# Designing a nanobody against a phosphoesterase

The target is a phosphoesterase: MKIGIISDSHDNIEAIDRAVELLNKEYVQLTIHLGDIVSPFCFDYFRRLKSDFIGIFGNNDGEVLFLQQKSEGKLFKPPYEIEIEGKDFILMHEPFGINKLANEYDYVLYGHLHRIDIRQTQKGMIINPGELCGCLTKRRTMAILDTAKNTVKLMDV

The starting nanobody, numbered sequentially along its chain: QVQLVETGGGLVQAGGSLRLSCAASGNTISRYILGWYRQAPGKQRELVAAITRKGITFYADSVQGRFTISRDNAKNAVYLQMNSLTPEDTAVYFCNAARLSYGSSLEVEEYWGQGTQVTVSS

Modelled complex:
């Protein structure tokens, strides 16, 4: 299964629009946003995804009511656990106990640090896709996880 | 369907302890992340503690070191041990069970108890 992983988009509409295009071309089945979307109007662009969408709130996501409305209830408070095709995922914005969680979960996904972190573990992977916005590092990135192959493709946006 | 019933709330003096219990029925809790939330008058409901299916615990900063969440899958129950209570812990406490899974589509299950009042007097 191909899963798109993005984080920290921070109202960069140009980066969001390009990411949606790339995710659709890759035929991902699910896109996961790890937080810091910021403006609810970013969903005018995320709704163009052909994949399913879920996300978690980041520390800068203050418009909770409108974000819930615009996402149609697809944003959840971190930390959040999800089972995807028999694989256990834990989703965080701010990282907490990453190494311990990697012993218990197949995939540990986090954001917040605006930093790429892709590591294989005994059970699966730890993934921070970097920042979609490019606002702190000048590099716009996202990740595509293939759960069948246990591989990640890091992509510049 | 899961029904959740909280017990163990009440009035306690500051510095005291309480143990909340949440009994589940209708289905086993073993497949759910379990949590305790609280809501003080005029405030939004906030997470107090959560425990995953694998026993990993998370706590709000305001309760770290004072509160302990636990689960007993055999008894179909979740607990919150509350120590060193302060008046700021006064709230209605809610039990929550949640499961999120993705296969051909997103499946979301979330259940709430009706709540139990905790009042901490100075």

Every structure and outcome here comes from computational prediction, and nothing has been measured in a laboratory.

## The loops around target Tyr80 and Glu81

Binder Arg53, in CDR2, forms salt bridges with target Glu81 and Asp88, while Leu100, in CDR3, rests against target Phe76, Tyr80 and Ile82. What do R53K and L100I do together?

They give a poorer predicted binder, so the starting design remains the baseline. Ile100 keeps the same partners, but Lys53 trades the Glu81 salt bridge for a backbone hydrogen bond. The unreplaced charge pair or isoleucine's different branching could be responsible.

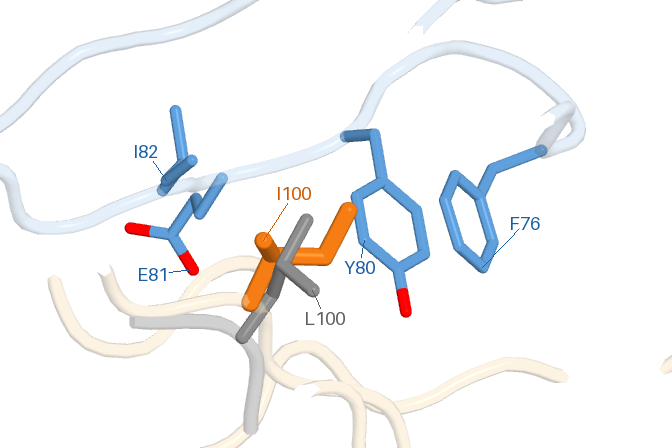
L100I beside target Phe76, Tyr80 and Ile82, with the old side chain gray, the new one orange and target residues blue. The close-ups each come from a single predicted structure, whose polar contacts are dashed; only those that persist from model to model count as bonds in the text.

In CDR3, Tyr102 lies against target Met1, Leu30, Asp52 and Ile84 and hydrogen-bonds to Asp52 and the Gln29 backbone. Binder Ser101 only grazes target Ile82 and Glu83. How does the design take L100T, S101T and Y102F?

Predicted binding is about the same, and the baseline stays. Thr100 loses target Phe76 but hydrogen-bonds to Tyr80. Phe102 keeps the ring's packing and the backbone bonds to target Glu83 and Glu85, suggesting that the hydroxyl is dispensable.

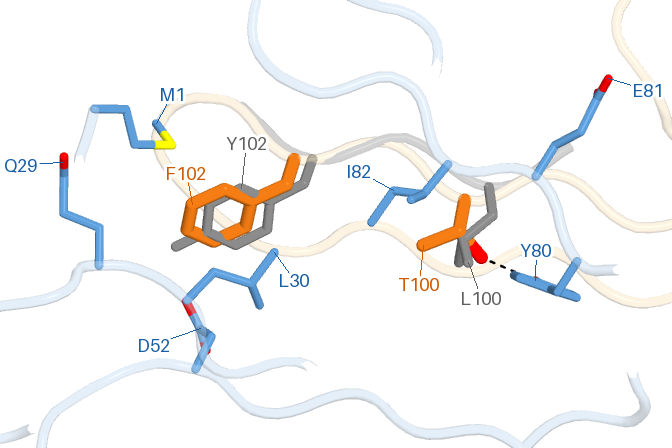
Y102F and L100T near target Met1, Leu30, Asp52, Tyr80 and Ile82.

Ile33, in CDR1, has no lasting contact with the target. Does I33L matter?

The mutation is expected to help and joins the baseline. Leu33 reaches target Tyr80, and binder Thr52 now touches target Glu81. Moving the side chain's branch outward probably brings nonpolar surface within reach of the tyrosine ring.

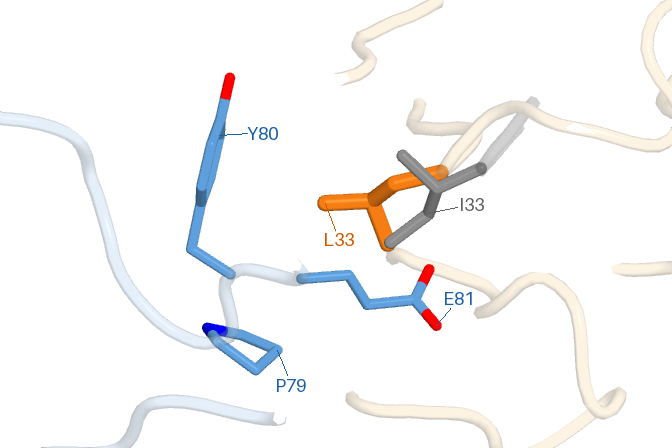
I33L beside target Pro79, Tyr80 and Glu81.

Phe58, in CDR2, covers target Pro79 and Phe96. What if F58L accompanies L100M, at the position facing target Phe76, Tyr80 and Ile82?

The prediction hardly moves, and neither is kept. Leu58 retains its partners, and Met100 also reaches target Ile54. Target Glu81 gains packing from binder Leu33 but loses it from Thr52 and Arg53, so these shifts may cancel.

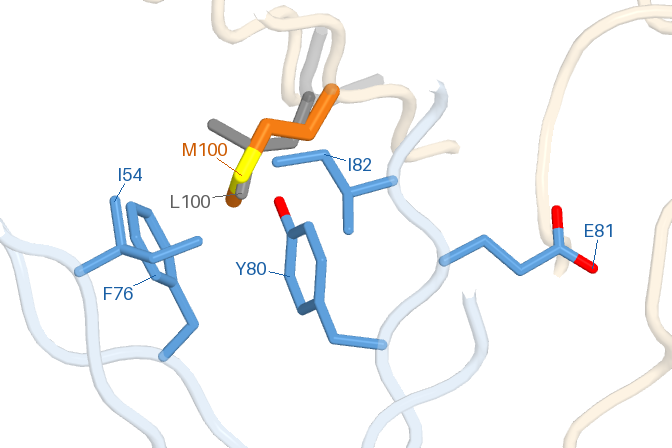
L100M among target Ile54, Phe76, Tyr80 and Ile82.

## Position 102 and the CDR2 charges

Leu106, in CDR3, touches target Ile54 and Lys74, and binder Tyr102 pairs its backbone with target Glu83 and Glu85. What follows from Y102P with L106R?

A large predicted loss follows, and the pair is dropped. The nanobody cannot be placed reliably, leaving no contacts to interpret. Proline lacks both an aromatic ring and a backbone amide hydrogen, while arginine may be repelled by target Lys74.

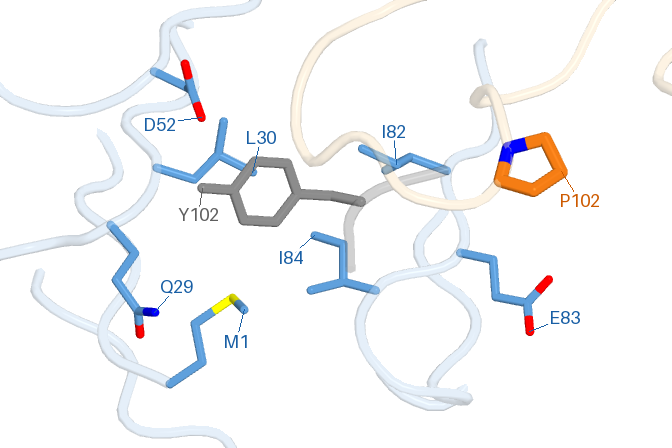
Y102P laid onto the baseline's pose, near target Leu30, Asp52, Glu83 and Ile84.

Back in CDR2, Arg53 pairs with target Glu81 and Asp88, and Phe58 meets target Pro79 and Phe96. How does R53K fare with F58I?

Predicted binding is weaker, so the baseline holds. Lys53 again gives up the Glu81 salt bridge without finding another, and Ile58 no longer reaches Phe96. Either loss could contribute.

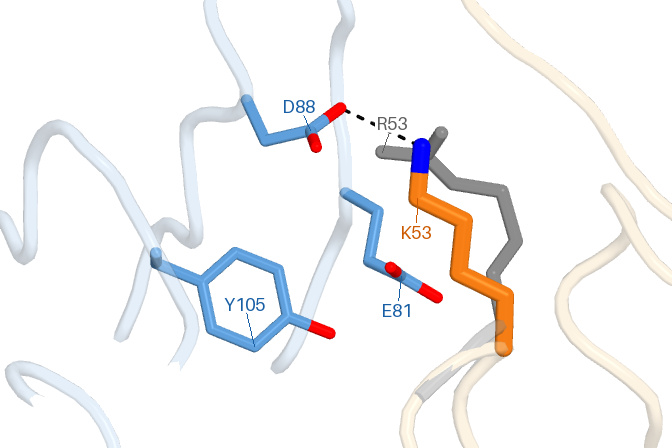
R53K near target Glu81, Asp88 and Tyr105.

Binder Lys54 forms a salt bridge with target Asp88 and leans on Glu104 and Tyr105. What happens when K54Y is combined with Y102N, which replaces the ring beside target Leu30 and Ile84?

This is a far poorer predicted binder, with no dependable placement, and it is set aside. Removing a positive charge from an acidic patch and shrinking a packed ring to a polar amide are both plausible causes.

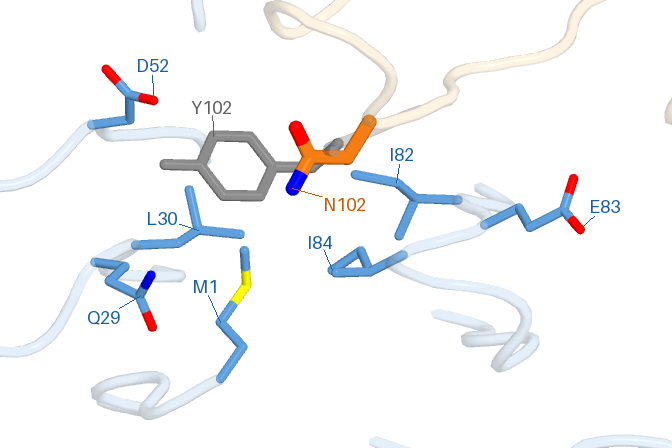
Y102N with target Met1, Leu30, Asp52 and Ile84.

In the baseline's CDR3, Ala98 touches target Tyr80 and Val108 touches target Phe76. What comes of enlarging both with A98L and V108I, alongside Y102F?

There is no clear predicted change, and none is adopted. Ile108 adds target Lys74, Leu98 shifts from Tyr80 to Phe76, and Phe102 preserves the ring's packing without the hydroxyl's bonds. Gains and losses may offset each other.

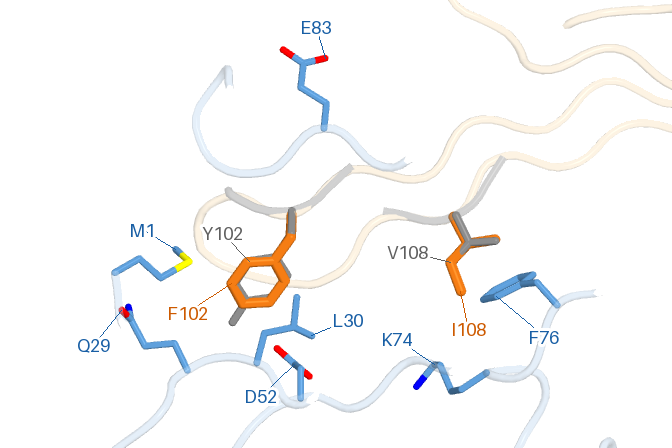
Y102F and V108I with target Leu30, Asp52, Lys74 and Phe76.

And what if R53K, facing target Glu81 and Asp88, is paired with V108I, facing target Phe76?

The result is a better predicted binder, and both mutations enter the baseline. This time Lys53 replaces the Glu81 salt bridge with one to target Glu83, and Ile108 again adds target Lys74. Binder Arg31 also pairs with Glu83, and Leu33 touches Glu81. Neither mutation is tested alone, and their earlier showings suggest that their value depends on the accompanying changes.

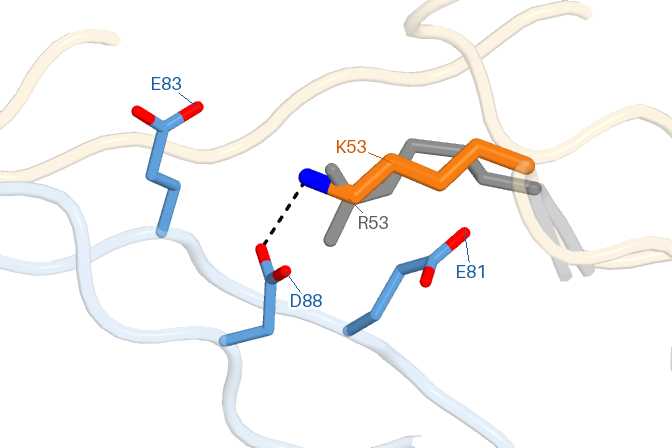
R53K among target Glu81, Glu83 and Asp88.

Binder Thr52 touches target Glu81 and hydrogen-bonds to Tyr105. How does T52R work out with Y102N and L106I, which alter the CDR3 residues lying on target Leu30 and Ile54, respectively?

The trio is expected to hurt badly and is discarded. No trustworthy complex emerges. Losing the ring at 102 is again a suspect, though arginine may crowd the space threonine occupied, and isoleucine could also fit poorly.

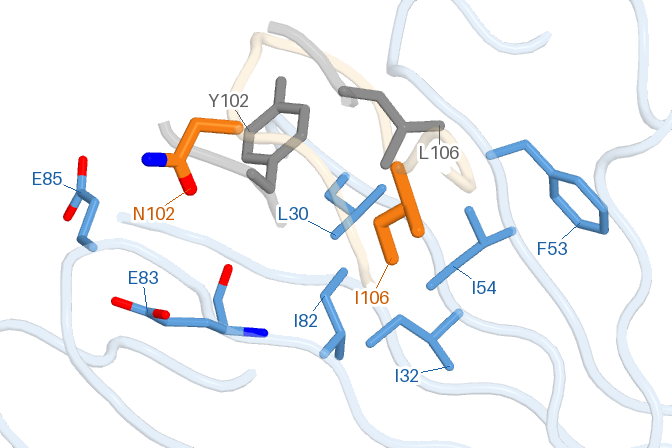
Y102N and L106I laid onto the baseline's pose, near target Leu30, Ile54 and Ile82.

## CDR1 and the flanks of CDR3

Binder Ala98 offers just a methyl group to target Tyr80. What does A98H do on its own?

It brings a predicted loss, so alanine stays. His98 still touches Tyr80, and the contacts do not explain the difference. A larger, more polar ring may be harder to accommodate here.

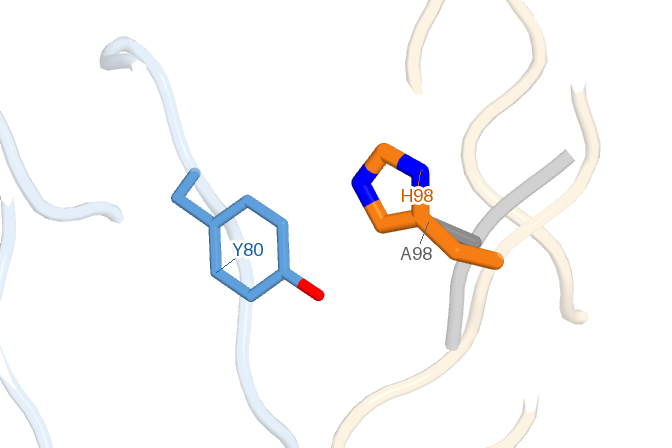
A98H beside target Tyr80.

Arg31, in CDR1, now has a salt bridge to target Glu83. What is the effect of R31K?

Predicted binding is essentially unchanged, and arginine remains. Lys31 makes no persistent target contact, so the bridge seems to count for little, perhaps because binder Lys53 and Arg99 also engage Glu83.

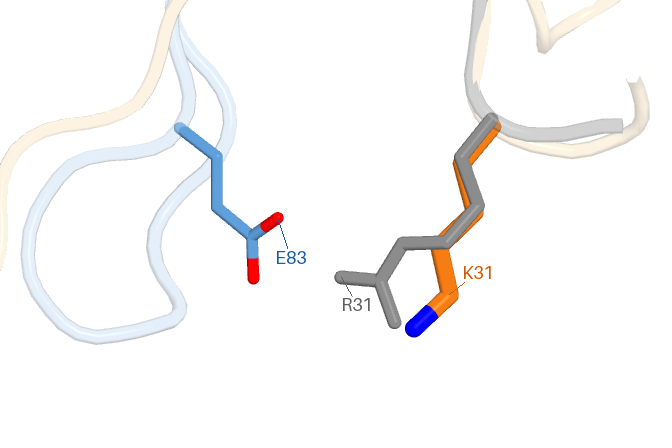
R31K beside target Glu83.

Tyr32, in CDR1, only brushes target Glu81, whereas binder Tyr102 is nestled against target Met1, Leu30 and Ile84. Where do Y32K and Y102T lead?

They lead to much weaker predicted binding and an uncertain placement, and both are rejected. Threonine probably cannot fill the ring's space, although this trial cannot separate that from the change at 32.

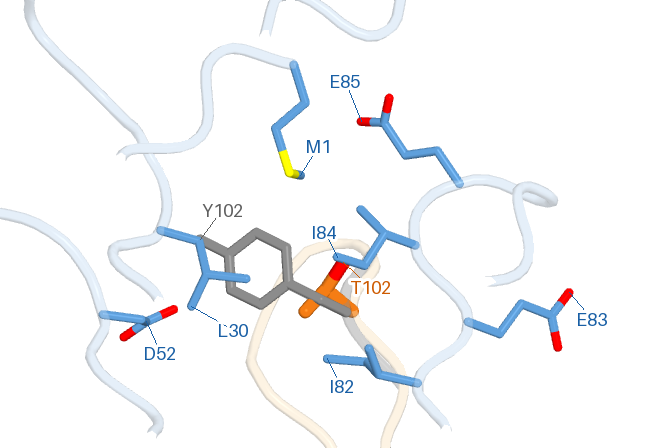
Y102T among target Met1, Leu30, Asp52 and Ile84.

Binder Leu100 now lies among target Ile54, Phe76, Tyr80 and Ile82, with binder Ile108 against target Lys74 and Phe76. What about L100E with I108L?

The predicted loss is large, and the baseline stands. The modelled complex is too uncertain to read. Burying a carboxylate among nonpolar side chains is usually costly, making Glu100 the likelier cause, though Leu108 may contribute.

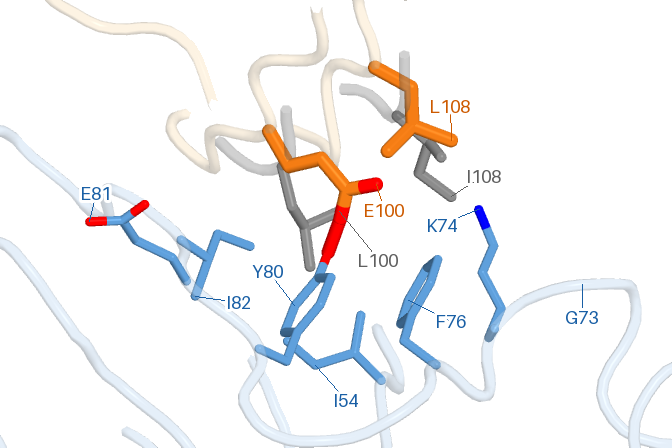
L100E and I108L near target Ile54, Lys74, Phe76, Tyr80 and Ile82.

## The rim and the nonpolar patches

Thr57, in CDR2, skims target Phe96, and binder Ser101 skims target Ile82 and Glu83. What do T57P and S101T do together with Y102F, beside target Asp52?

Predicted binding is stronger, and all three are carried forward. Pro57 has no stable target contact, Thr101 remains marginal, and Phe102 keeps its packing and backbone bonds. Binder Phe58 gains target Ile90, while Leu33 lets go of target Glu81. Proline may steady the backbone next to Phe58, but no trial isolates it.

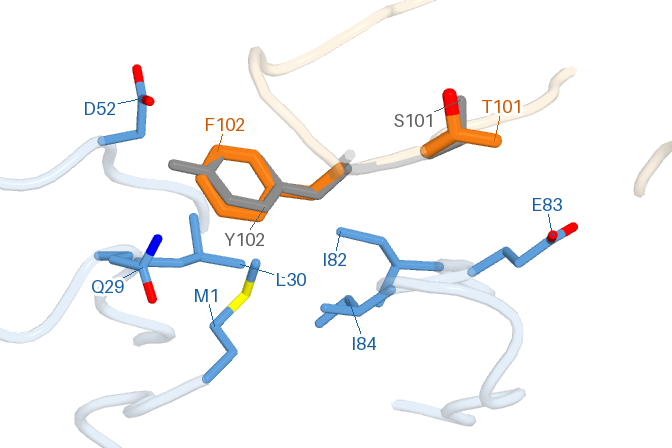
Y102F and S101T with target Leu30, Asp52, Ile82, Glu83 and Ile84.

In CDR3, Gly103 scarcely meets target Met1, and Glu110 has no regular partner on the target. Do G103H and E110N make a difference?

The prediction stays about level, so neither is retained. His103 touches target Glu85, while Asn110 remains unengaged. An extra contact at this edge apparently adds little.

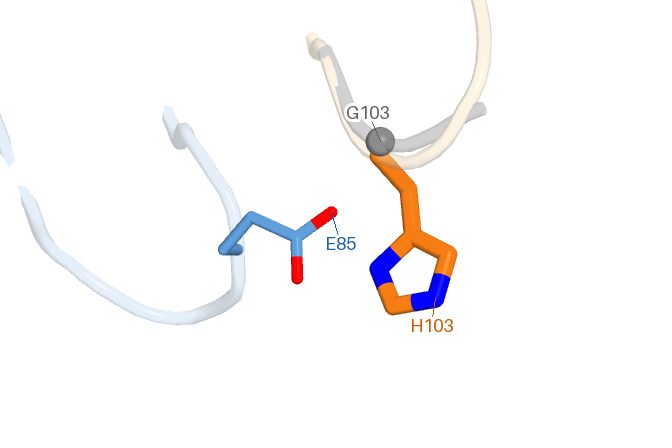
G103H beside target Glu85.

Binder Phe58 now contacts target Pro79, Ile90, Phe96 and Leu101. In CDR1, Leu33 meets target Tyr80 and Tyr32 grazes target Glu81. How do Y32K, L33F and F58Y fare?

They make a much poorer predicted binder and are left behind. Phe33 spreads onto Pro79 and Glu81, but Tyr58 loses Ile90 and Leu101, and binder Thr52 loses Glu81. The hydroxyl may suit that nonpolar patch poorly, or Phe33 may displace its neighbours. Lys32 still only grazes Glu81, yet cannot be excluded, since both trials containing it fare badly.

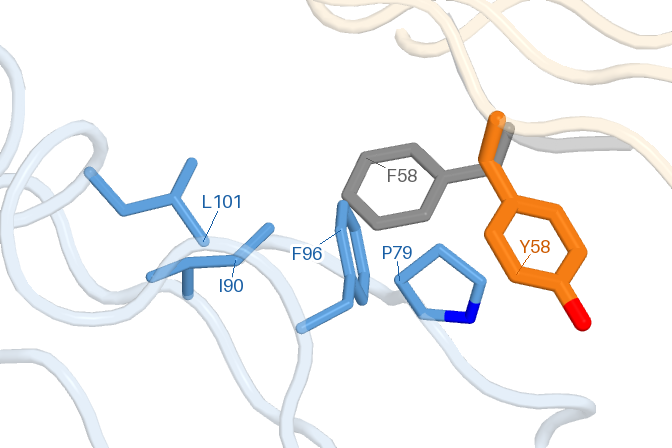
F58Y among target Pro79, Ile90, Phe96 and Leu101.

Binder Leu100 still sits among target Ile54, Phe76, Tyr80 and Ile82. What does an aromatic ring do there, through L100Y?

This single mutation is expected to hurt greatly, and leucine stays. Tyr100 keeps the backbone bond to target Glu83 but loses Ile54. Although binder Leu106 gains target Phe76, binder Leu33, Thr52 and Lys54 lose their packing against target Tyr80, Glu81 and Asp88, respectively. The ring seems too bulky, shifting the other loops out of place.

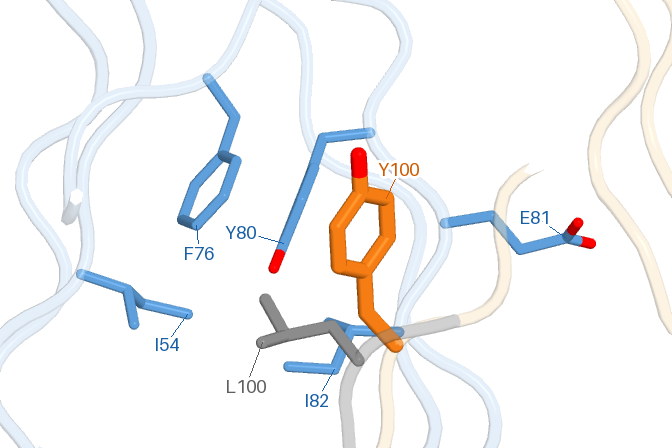
L100Y among target Ile54, Phe76, Tyr80 and Ile82.

## The whole interface

The best design overall carries I33L, R53K, T57P, S101T, Y102F and V108I: QVQLVETGGGLVQAGGSLRLSCAASGNTISRYLLGWYRQAPGKQRELVAAITKKGIPFYADSVQGRFTISRDNAKNAVYLQMNSLTPEDTAVYFCNAARLTFGSSLEIEEYWGQGTQVTVSS

It is a far better predicted binder than the starting nanobody, and its interface is modelled with confidence.

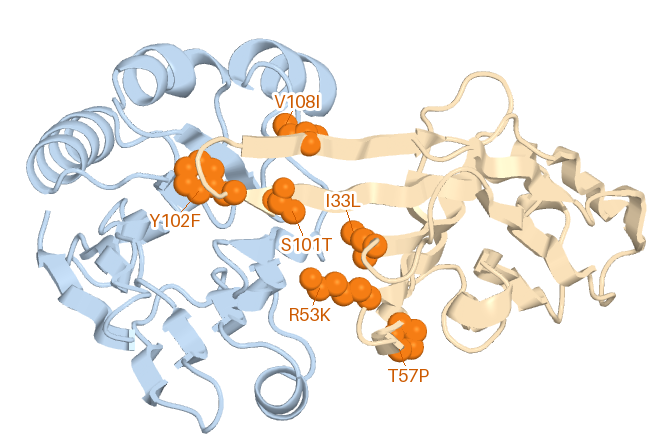
The final complex, with the target pale blue, the binder pale orange and side chains that differ from the start as orange spheres.

The predictions favor a CDR3 whose backbone pairs with target Glu83 and Glu85 while its side chains cover nonpolar surface. Binder position 100 suits leucine, with methionine and threonine tolerated in combinations. Position 102 suits phenylalanine or tyrosine. Every variant lacking that ring fares far worse, though each carries other mutations too. Binder Leu106 and Ile108 extend the packing over target Ile54, Lys74 and Phe76, while Leu33 and a small Ala98 meet target Tyr80.

In CDR2, the predictions favor positive charges at 53 and 54 facing the acidic patch around target Asp88. Binder Thr52 hydrogen-bonds to target Tyr105, and nonpolar Ile56 and Phe58 cover the surface around target Leu101.

The clearest things to avoid are tyrosine at binder position 100 and histidine at 98. Combined mutations also caution against a negative charge at 100, a nonaromatic residue at 102, lysine at 32, and replacements at 58 that cover less of the target.